# Fitting an antibody to a YolD-like protein

The site on this YolD-like family protein from Virgibacillus posed a problem of mixed chemistry. Leucines, isoleucines and a phenylalanine lay among glutamates, lysines and amides, so a binder had to cover nonpolar surface without stranding polar groups away from water. The structures and binding outcomes here were all estimated by computation, and none was measured.

Target sequence: MQDRGTIKWTASTMMMPEQTAMLKKYFAETEHKEKPILDEQQLADINMKLQCALHNDLTVKVKHFKNHDYYHVKGKLKMINSKRCTLQLNDADHTEIAFENLLDVTVL

Starting antibody Fv: VH: QVQLVQSGAEVKKPGASVKVSCETSGYKFIFELISWVRQAPGHGLEWMGWINLYDGVTNYAQKLQGRVTMTTDTSTSTAYMELRSLRSDDTAVYYCARSISYRTPLDYWGQGTLVTVSS VL: DIQMTQSPSSVSASVGDRVTITCRASQGISNYLAWFQHKPGKAPKLLIYAASNLRSGVPSRFSGSGSGTDFTLTISSLQPEDFATYYCQQSYSLPYTFGQGTRLEIK

Co-folded model of the target and the binder:
Amino acid sequence: MQDRGTIKWTASTMMMPEQTAMLKKYFAETEHKEKPILDEQQLADINMKLQCALHNDLTVKVKHFKNHDYYHVKGKLKMINSKRCTLQLNDADHTEIAFENLLDVTVL
Amino acid sequence: QVQLVQSGAEVKKPGASVKVSCETSGYKFIFELISWVRQAPGHGLEWMGWINLYDGVTNYAQKLQGRVTMTTDTSTSTAYMELRSLRSDDTAVYYCARSISYRTPLDYWGQGTLVTVSS
Amino acid sequence: DIQMTQSPSSVSASVGDRVTITCRASQGISNYLAWFQHKPGKAPKLLIYAASNLRSGVPSRFSGSGSGTDFTLTISSLQPEDFATYYCQQSYSLPYTFGQGTRLEIK
Repeated sequence: MQDRGTIKWTASTMMMPEQTAMLKKYFAETEHKEKPILDEQQLADINMKLQCALHNDLTVKVKHFKNHDYYHVKGKLKMINSKRCTLQLNDADHTEIAFENLLDVTVL
Repeated sequence: QVQLVQSGAEVKKPGASVKVSCETSGYKFIFELISWVRQAPGHGLEWMGWINLYDGVTNYAQKLQGRVTMTTDTSTSTAYMELRSLRSDDTAVYYCARSISYRTPLDYWGQGTLVTVSS
Repeated sequence: DIQMTQSPSSVSASVGDRVTITCRASQGISNYLAWFQHKPGKAPKLLIYAASNLRSGVPSRFSGSGSGTDFTLTISSLQPEDFATYYCQQSYSLPYTFGQGTRLEIK
């Protein structure tokens, strides 16, 4: 049996749905992090570490921008998708990260 | 430090093909793209497509799909652009330009290659 | 395709003047916008990337602003070497597209 609307009586449900959505959007936007712009030296450092890890099958820890926040993922590099300019990791979730969203790489 | 050097000017007849080279030097990125951009006399800049120097993967502007082929020679760090079935409106200066990856700026440009297509 | 519309098409100005050139994208492109200077017989030169970042070696009289769809290049005090054609270019999606150019001429 599917519950439709009447079971959602919480503090947020005591407001009209459009008011609740507006408040959630407002708070999410105030917590958003900016995507930093990396200079060429920072990008060259990331590039060097990725090449080293690919050639030597090393594990990396990758900091990346996703959904207005910073995330880390750890694993070996699986492959490069040059058409989309992304890299794939051999982690549990098979993470794919666009190069433009890379913030830092650490070789472990 | 990054430098792009293009082949010399060419004069072609309609229906012919032209192949322009772009030799690159300096630091290389695994996502590095060489874009080809042309400018016809009295016109603005037109992006033609790009090729990844690392693995030769291409993306062409739809307008030129079927007439353009971009290739690489990794041993010489050289990108090539071939335009076939030339028409008089293909007369332009052809530039190669580098970006570190997709969505990064075209930060270094070749000197340009004039291709003239006339009867 | 994302169309880039520059304004004005040309501007006549004197050394020392402040010049503002605008660029409008037909859809949101975030900050994936570059400005180029192009002189006859030379390759285009990158001035501004990511809408507002001044490339190393470019004089500080050049500045960029904007995000989304509306972008501005400003030259705060024109110098003789600034007379050129200026292009905006989006790198948000393929095909990359340029504005039609703004020709800046000596008055």

Numbering is sequential along each chain, and antibody residues are marked VH or VL. In the starting model, CDR-H1 lay against the helix carrying target Asn47, CDR-H2 met the loop at target Ser82 and Lys83, and CDR-H3 reached from target Glu40 to Phe99 and Glu100. Each mutant was made from the best design so far.

## Around target Phe99 and the glutamates

When VH N59W and VH S101M were introduced into the starting design, predicted binding was essentially unchanged. In CDR-H2, VH Asn59 had hydrogen-bonded to target Lys83, whereas the tryptophan found no lasting partner. In CDR-H3, the methionine kept the serine's contact with target Phe99 and also reached Leu43. Loss and gain may have cancelled, or both may have mattered little. Neither edit was kept.

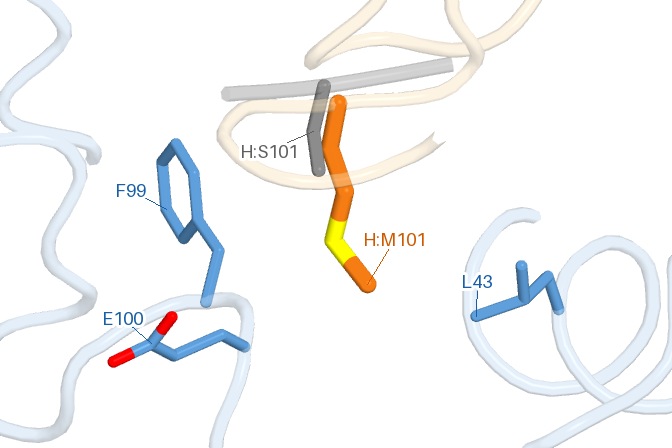
VH S101M beside target Leu43, Phe99 and Glu100, with the old side chain gray, the new one orange and the target residues blue. Dashes in these pictures mark polar contacts in a single prediction; a bond that most other predictions lack is treated as absent in the text.

If VH L33I and VL Y32A were made, the prediction ran, the antibody would bind far worse. VH Leu33 in CDR-H1 had only grazed target Cys85, while VL Tyr32 in CDR-L1 had hydrogen-bonded to target Lys35 and Glu100. Alanine cannot make those bonds, a plausible cause, but the mutant could not be placed reliably on the target and was dropped.

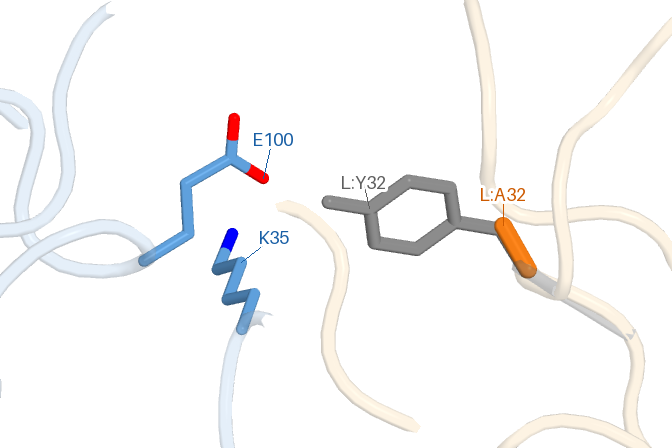
VL Y32A, laid onto the earlier design's pose, with target Lys35 and Glu100.

The computed binding verdict on VH R98N with VL Y32F was a large worsening, and the start was retained. No trustworthy complex emerged. Asparagine lacks the charge that had paired VH Arg98, in CDR-H3, with target Glu40, and phenylalanine lacks the hydroxyl that had served target Lys35 and Glu100. Either loss could have been responsible.

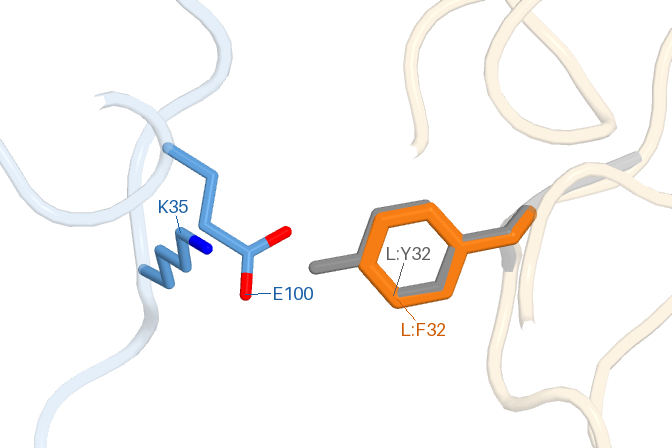
VL Y32F, superimposed on the earlier design's pose, near target Lys35 and Glu100.

## CDR-H1 and the surface beneath it

VH K28H plus VH I30S versus the best design so far gave a large predicted advantage to the existing design. Both original residues had hydrogen-bonded to target Asn47 through their backbones, and VH Ile30 had also rested against target Leu50 and Gln51. The mutant's placement was uncertain, but a small polar serine would probably cover that stretch of helix poorly.

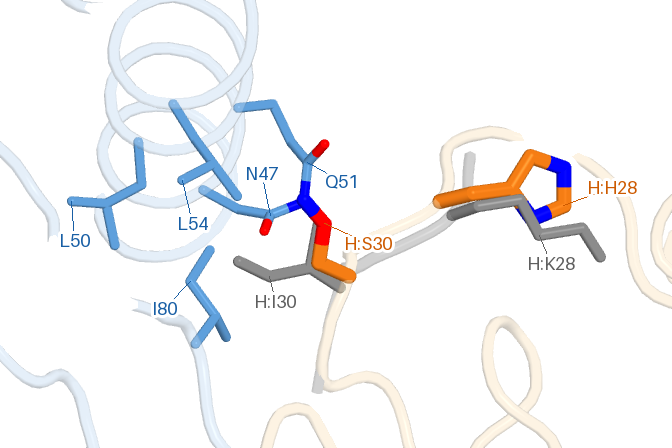
VH I30S and VH K28H with target Asn47, Leu50, Gln51, Leu54 and Ile80.

As far as predicted binding went, VH F31W with VL Y32N was strongly detrimental, and it was discarded without a dependable model. VH Phe31 had nestled among target Ile80, Cys85, Thr86 and Phe99, where an indole may be too bulky. Asparagine was probably too short to replace the tyrosine's hydrogen bonds. Every change at VL Tyr32 had now accompanied a large loss, though always alongside another edit.

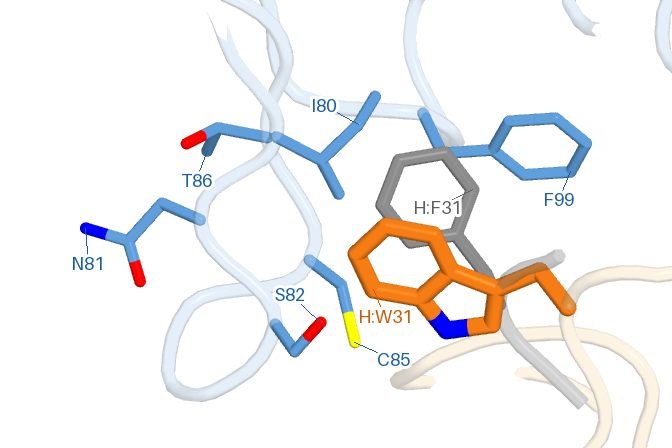
VH F31W, laid onto the earlier design's pose, among target Ile80, Cys85, Thr86 and Phe99.

## Along the helix from target Glu40 to Leu54

Checked in silico, VH S101I with VH D107Y looked like an upgrade. In CDR-H3, VH Asp107 had held a negative charge close to target Glu40, and the tyrosine instead packed against that glutamate, plausibly relieving repulsion. VH Ile101 kept the contact with target Phe99. CDR-H1 also adjusted, with VH Tyr27 leaving target Ala44 and Asn47 for Met48. Both edits were carried forward.

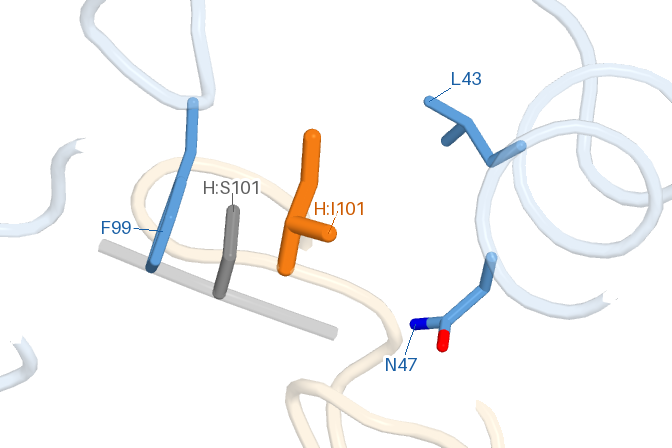
VH S101I with target Leu43, Asn47 and Phe99.

When VH I30F and VL N53L were introduced into this new design, predicted binding was greatly weakened, and both were dropped. VH Ile30 had by now been surrounded by target Leu50, Gln51, Leu54 and Ile80, whereas VL Asn53 in CDR-L2 only brushed target Ile37. A rigid phenyl ring may have overfilled the isoleucine's niche, although there was no reliable complex to confirm it.

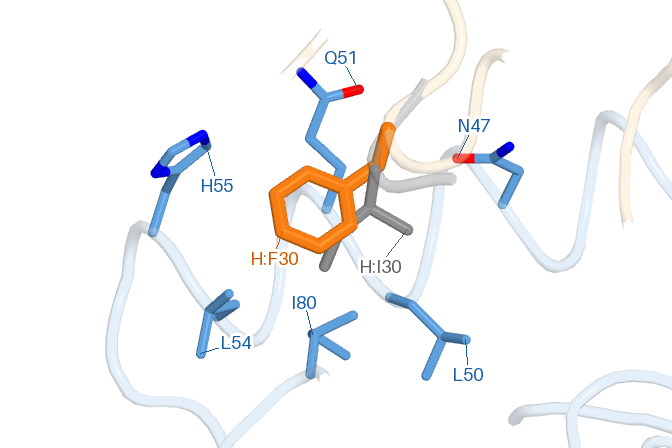
VH I30F with target Asn47, Leu50, Gln51, Leu54, His55 and Ile80.

With VH F29L and VH Y102P made, the antibody was expected to bind better. The CDR-H1 phenylalanine had lain on target Ala44 and Asn47, and the leucine lay on Asn47 and Met48. Proline kept the tyrosine's contact with target Cys85 and may have stiffened CDR-H3 in a useful shape. Meanwhile VH Tyr54 replaced VH Phe31 against target Ile80, and VL Tyr32 lost its bond to target Lys35. Both edits were kept, with the credit unassigned.

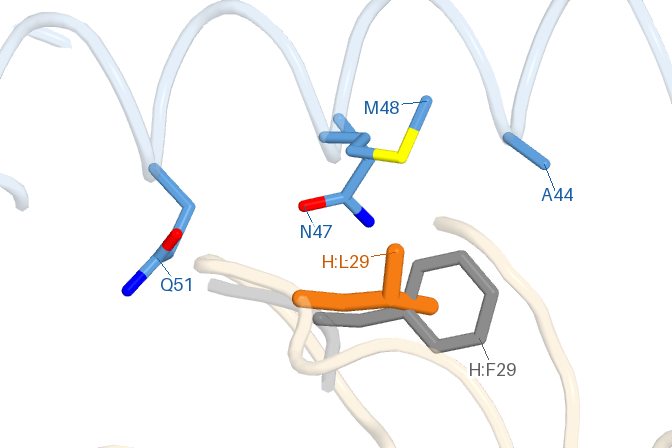
VH F29L with target Ala44, Asn47, Met48 and Gln51.

## CDR-H2 and target Ile80 to Cys85

For VH W50F with VL R55L, the modelled verdict was much worse binding, so neither stayed. VH Trp50 had leaned on target Cys85, and VL Arg55 in CDR-L2 had formed a salt bridge with target Glu40. Neither smaller replacement held a contact, and the backbone bond from VH Thr58 to target Lys83 disappeared. VH Arg98 paired with target Glu40 in this model, apparently without making up the loss.

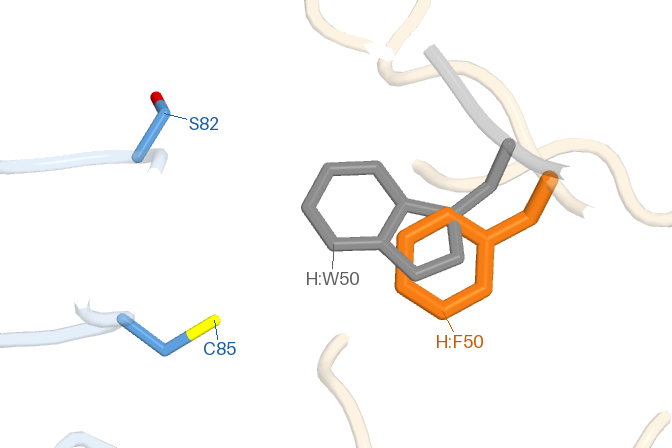
VH W50F with target Ser82 and Cys85.

VH Y54N plus VH I100L against the best design so far was a predicted tie, and the pair was not adopted. The asparagine gave up target Ile80, but VH Phe31 returned to it, which may have compensated. In CDR-H3, leucine preserved the isoleucine's packing on target Glu40 and Leu43 and its backbone bond to Asn47, and added Ala44. Either aliphatic shape seemed acceptable there.

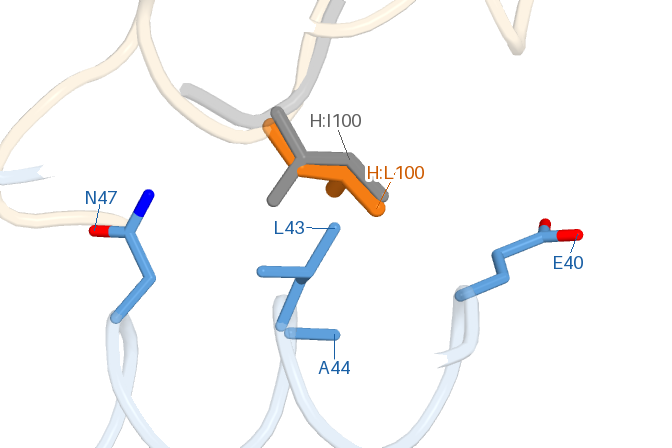
VH I100L with target Glu40, Leu43, Ala44 and Asn47.

In terms of computed binding, VH L29F with VH V57A was highly detrimental and went no further. The restored phenylalanine moved off target Met48 and back onto Ala44. VH Val57 had covered target Ser82 and Lys83, but alanine scarcely reached the serine, and neighbouring VH Thr58 lost its backbone bond to the lysine. The valine may have steadied that edge of CDR-H2, though the reversion could share the blame.

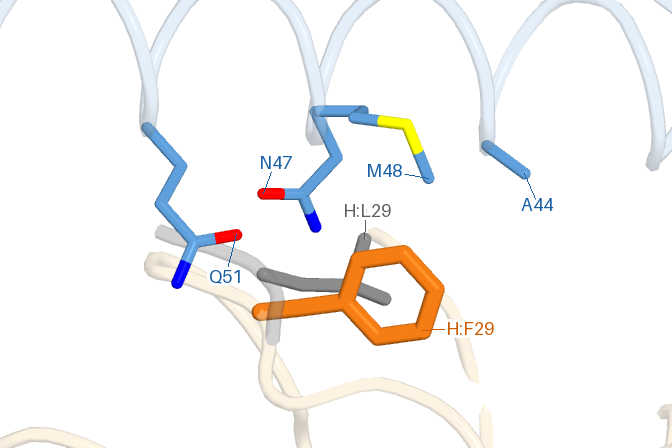
VH L29F with target Ala44, Asn47, Met48 and Gln51.

Tested computationally, VH R103Y on its own looked like an upgrade and was carried forward. The CDR-H3 arginine had packed against target Glu100 and formed a salt bridge with it. Tyrosine lay against target Cys85 instead, and VH Phe31 regained target Ile80. A salt bridge can be worth little once both charges have shed their water, which may be why ring packing served better here.

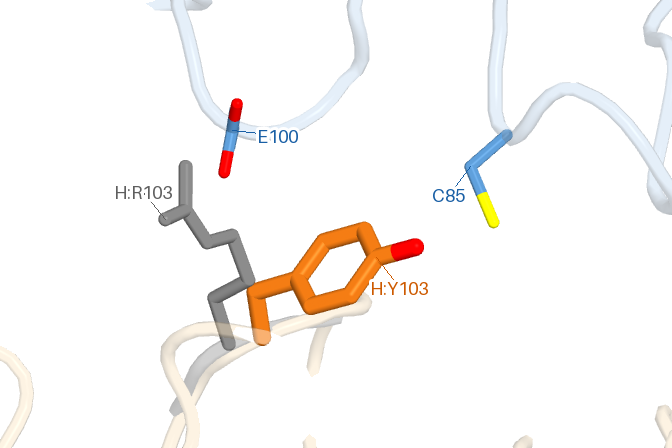
VH R103Y with target Cys85 and Glu100.

When VH N59W alone was introduced, modelled binding stayed about the same, and the edit was left out. By this stage VH Asn59 made only glancing contact with target Lys83, and tryptophan again settled on nothing. There was apparently little to lose here, and nothing for the extra bulk to engage.

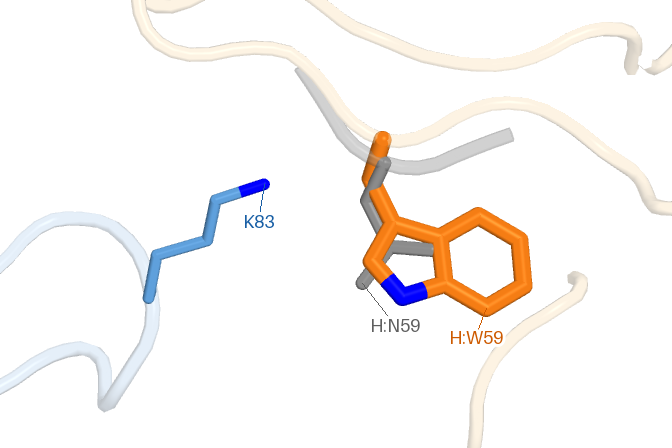
VH N59W beside target Lys83.

## The nonpolar patch and its margins

If VH I30L and VL N53T were made, binding was predicted to be worse, so both were set aside. Leucine retained the backbone bond to target Asn47 and the packing on Leu50, Gln51 and Ile80, but missed Leu54 and Phe99. Threonine, like asparagine, only skimmed target Ile37. The leucine's lost packing was the visible difference, but that did not establish it as the cause.

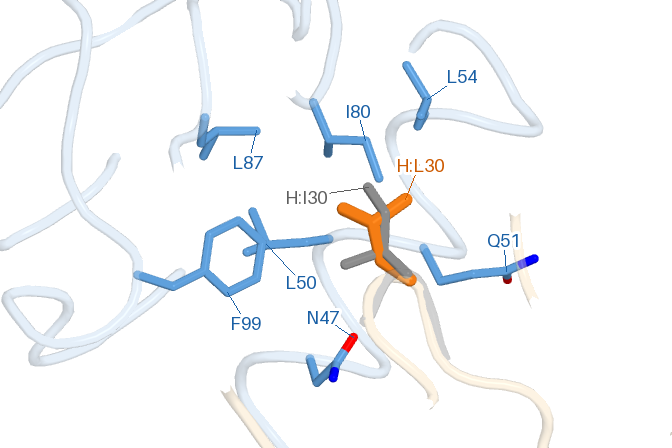
VH I30L among target Asn47, Leu50, Gln51, Leu54, Ile80 and Phe99.

The predicted verdict on VH Y27M with VH Y103I was worsened binding, and neither was retained. Methionine kept the CDR-H1 contact with target Met48. Isoleucine, however, left target Cys85 and hardly reached Glu100, while VH Phe31 came away from target Ser82 and Cys85. Poorer coverage around that cysteine was a reasonable explanation.

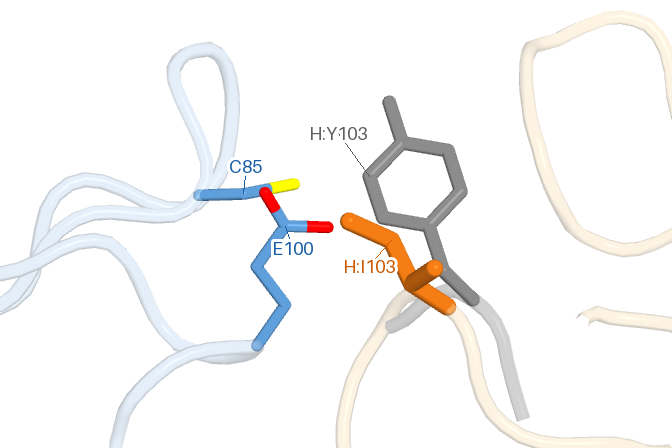
VH Y103I with target Cys85 and Glu100.

VH Y107D versus the best design so far gave a large computed advantage to keeping the tyrosine. This single reversion removed the ring that had lain against target Glu40, and the antibody no longer took up a convincing position. It showed that this residue mattered in its own right, presumably through packing, avoidance of like charges, or both.

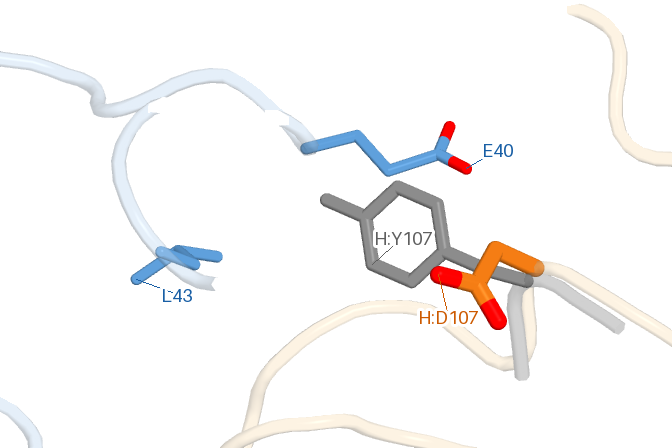
VH Y107D with target Glu40 and Leu43.

As far as modelled binding went, VH Y27M with VH I30L was neutral, and the design stayed as it was. Methionine now slipped off target Met48, and leucine lost Phe99 but kept the isoleucine's other partners. Since these edits were tolerated together, suspicion for the earlier losses shifted toward their former companions, VH Y103I and VL N53T.

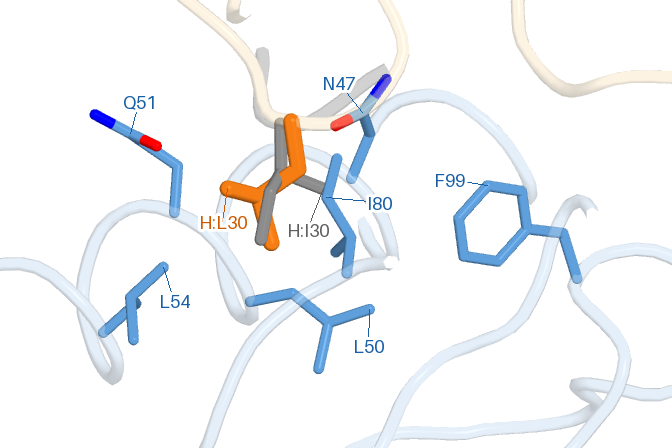
VH I30L with target Asn47, Leu50, Gln51, Leu54, Ile80 and Phe99.

Checked in silico, VL N53T with VL L94S looked like a severe downgrade and was rejected. Threonine brushed target Ile37 just as asparagine had, and neither leucine nor serine in CDR-L3 engaged the target steadily, so the local contacts did not explain the result. Farther away, VH Ile30 lost target Phe99 and VH Phe31 lost target Ser82 and Cys85, hinting at an indirect shift in how the antibody sat.

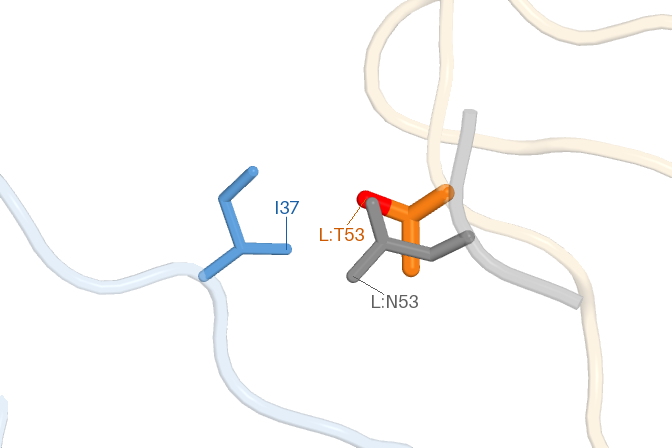
VL N53T beside target Ile37.

## The whole interface

The best design overall carried VH F29L, S101I, Y102P, R103Y and D107Y, with VL unchanged. It gave a confident model and was predicted to bind far better than the start.

Final sequence: VH: QVQLVQSGAEVKKPGASVKVSCETSGYKLIFELISWVRQAPGHGLEWMGWINLYDGVTNYAQKLQGRVTMTTDTSTSTAYMELRSLRSDDTAVYYCARSIIPYTPLYYWGQGTLVTVSS VL: DIQMTQSPSSVSASVGDRVTITCRASQGISNYLAWFQHKPGKAPKLLIYAASNLRSGVPSRFSGSGSGTDFTLTISSLQPEDFATYYCQQSYSLPYTFGQGTRLEIK

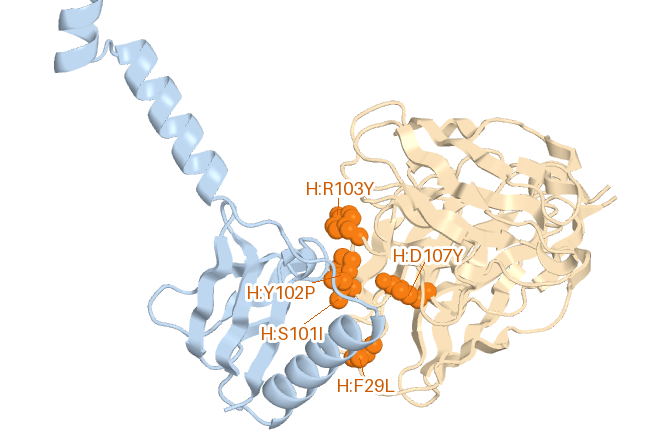
The final complex, with the target pale blue, the antibody pale orange and the side chains that differ from the start as orange spheres.

The predictions favored nonpolar side chains at the centre of the site, with backbone hydrogen bonds satisfying target Asn47. In CDR-H1, that meant leucine at VH 29 against target Met48, a branched aliphatic residue at VH 30 among target Leu50, Leu54 and Ile80, and phenylalanine at VH 31. In CDR-H3, it meant aliphatic residues at VH 100 and 101 over target Leu43 and Phe99, followed by proline. Most of those preferences rested on paired edits. The clearest evidence supported tyrosine at VH 103 against target Cys85 and at VH 107 against target Glu40.

Around the edge, the models favored retaining the large ring of VH Trp50, the branching of VH Val57 and the positive charge of VL Arg55, while VH 27, 54 and 59 tolerated the changes tried. Above all, they argued against an acid at VH 107. Serine or phenylalanine at VH 30, tryptophan at VH 31, and changes to VL Tyr32, Asn53 or Leu94 appeared only in mutants predicted to bind worse, so even residues with little visible contact deserved caution.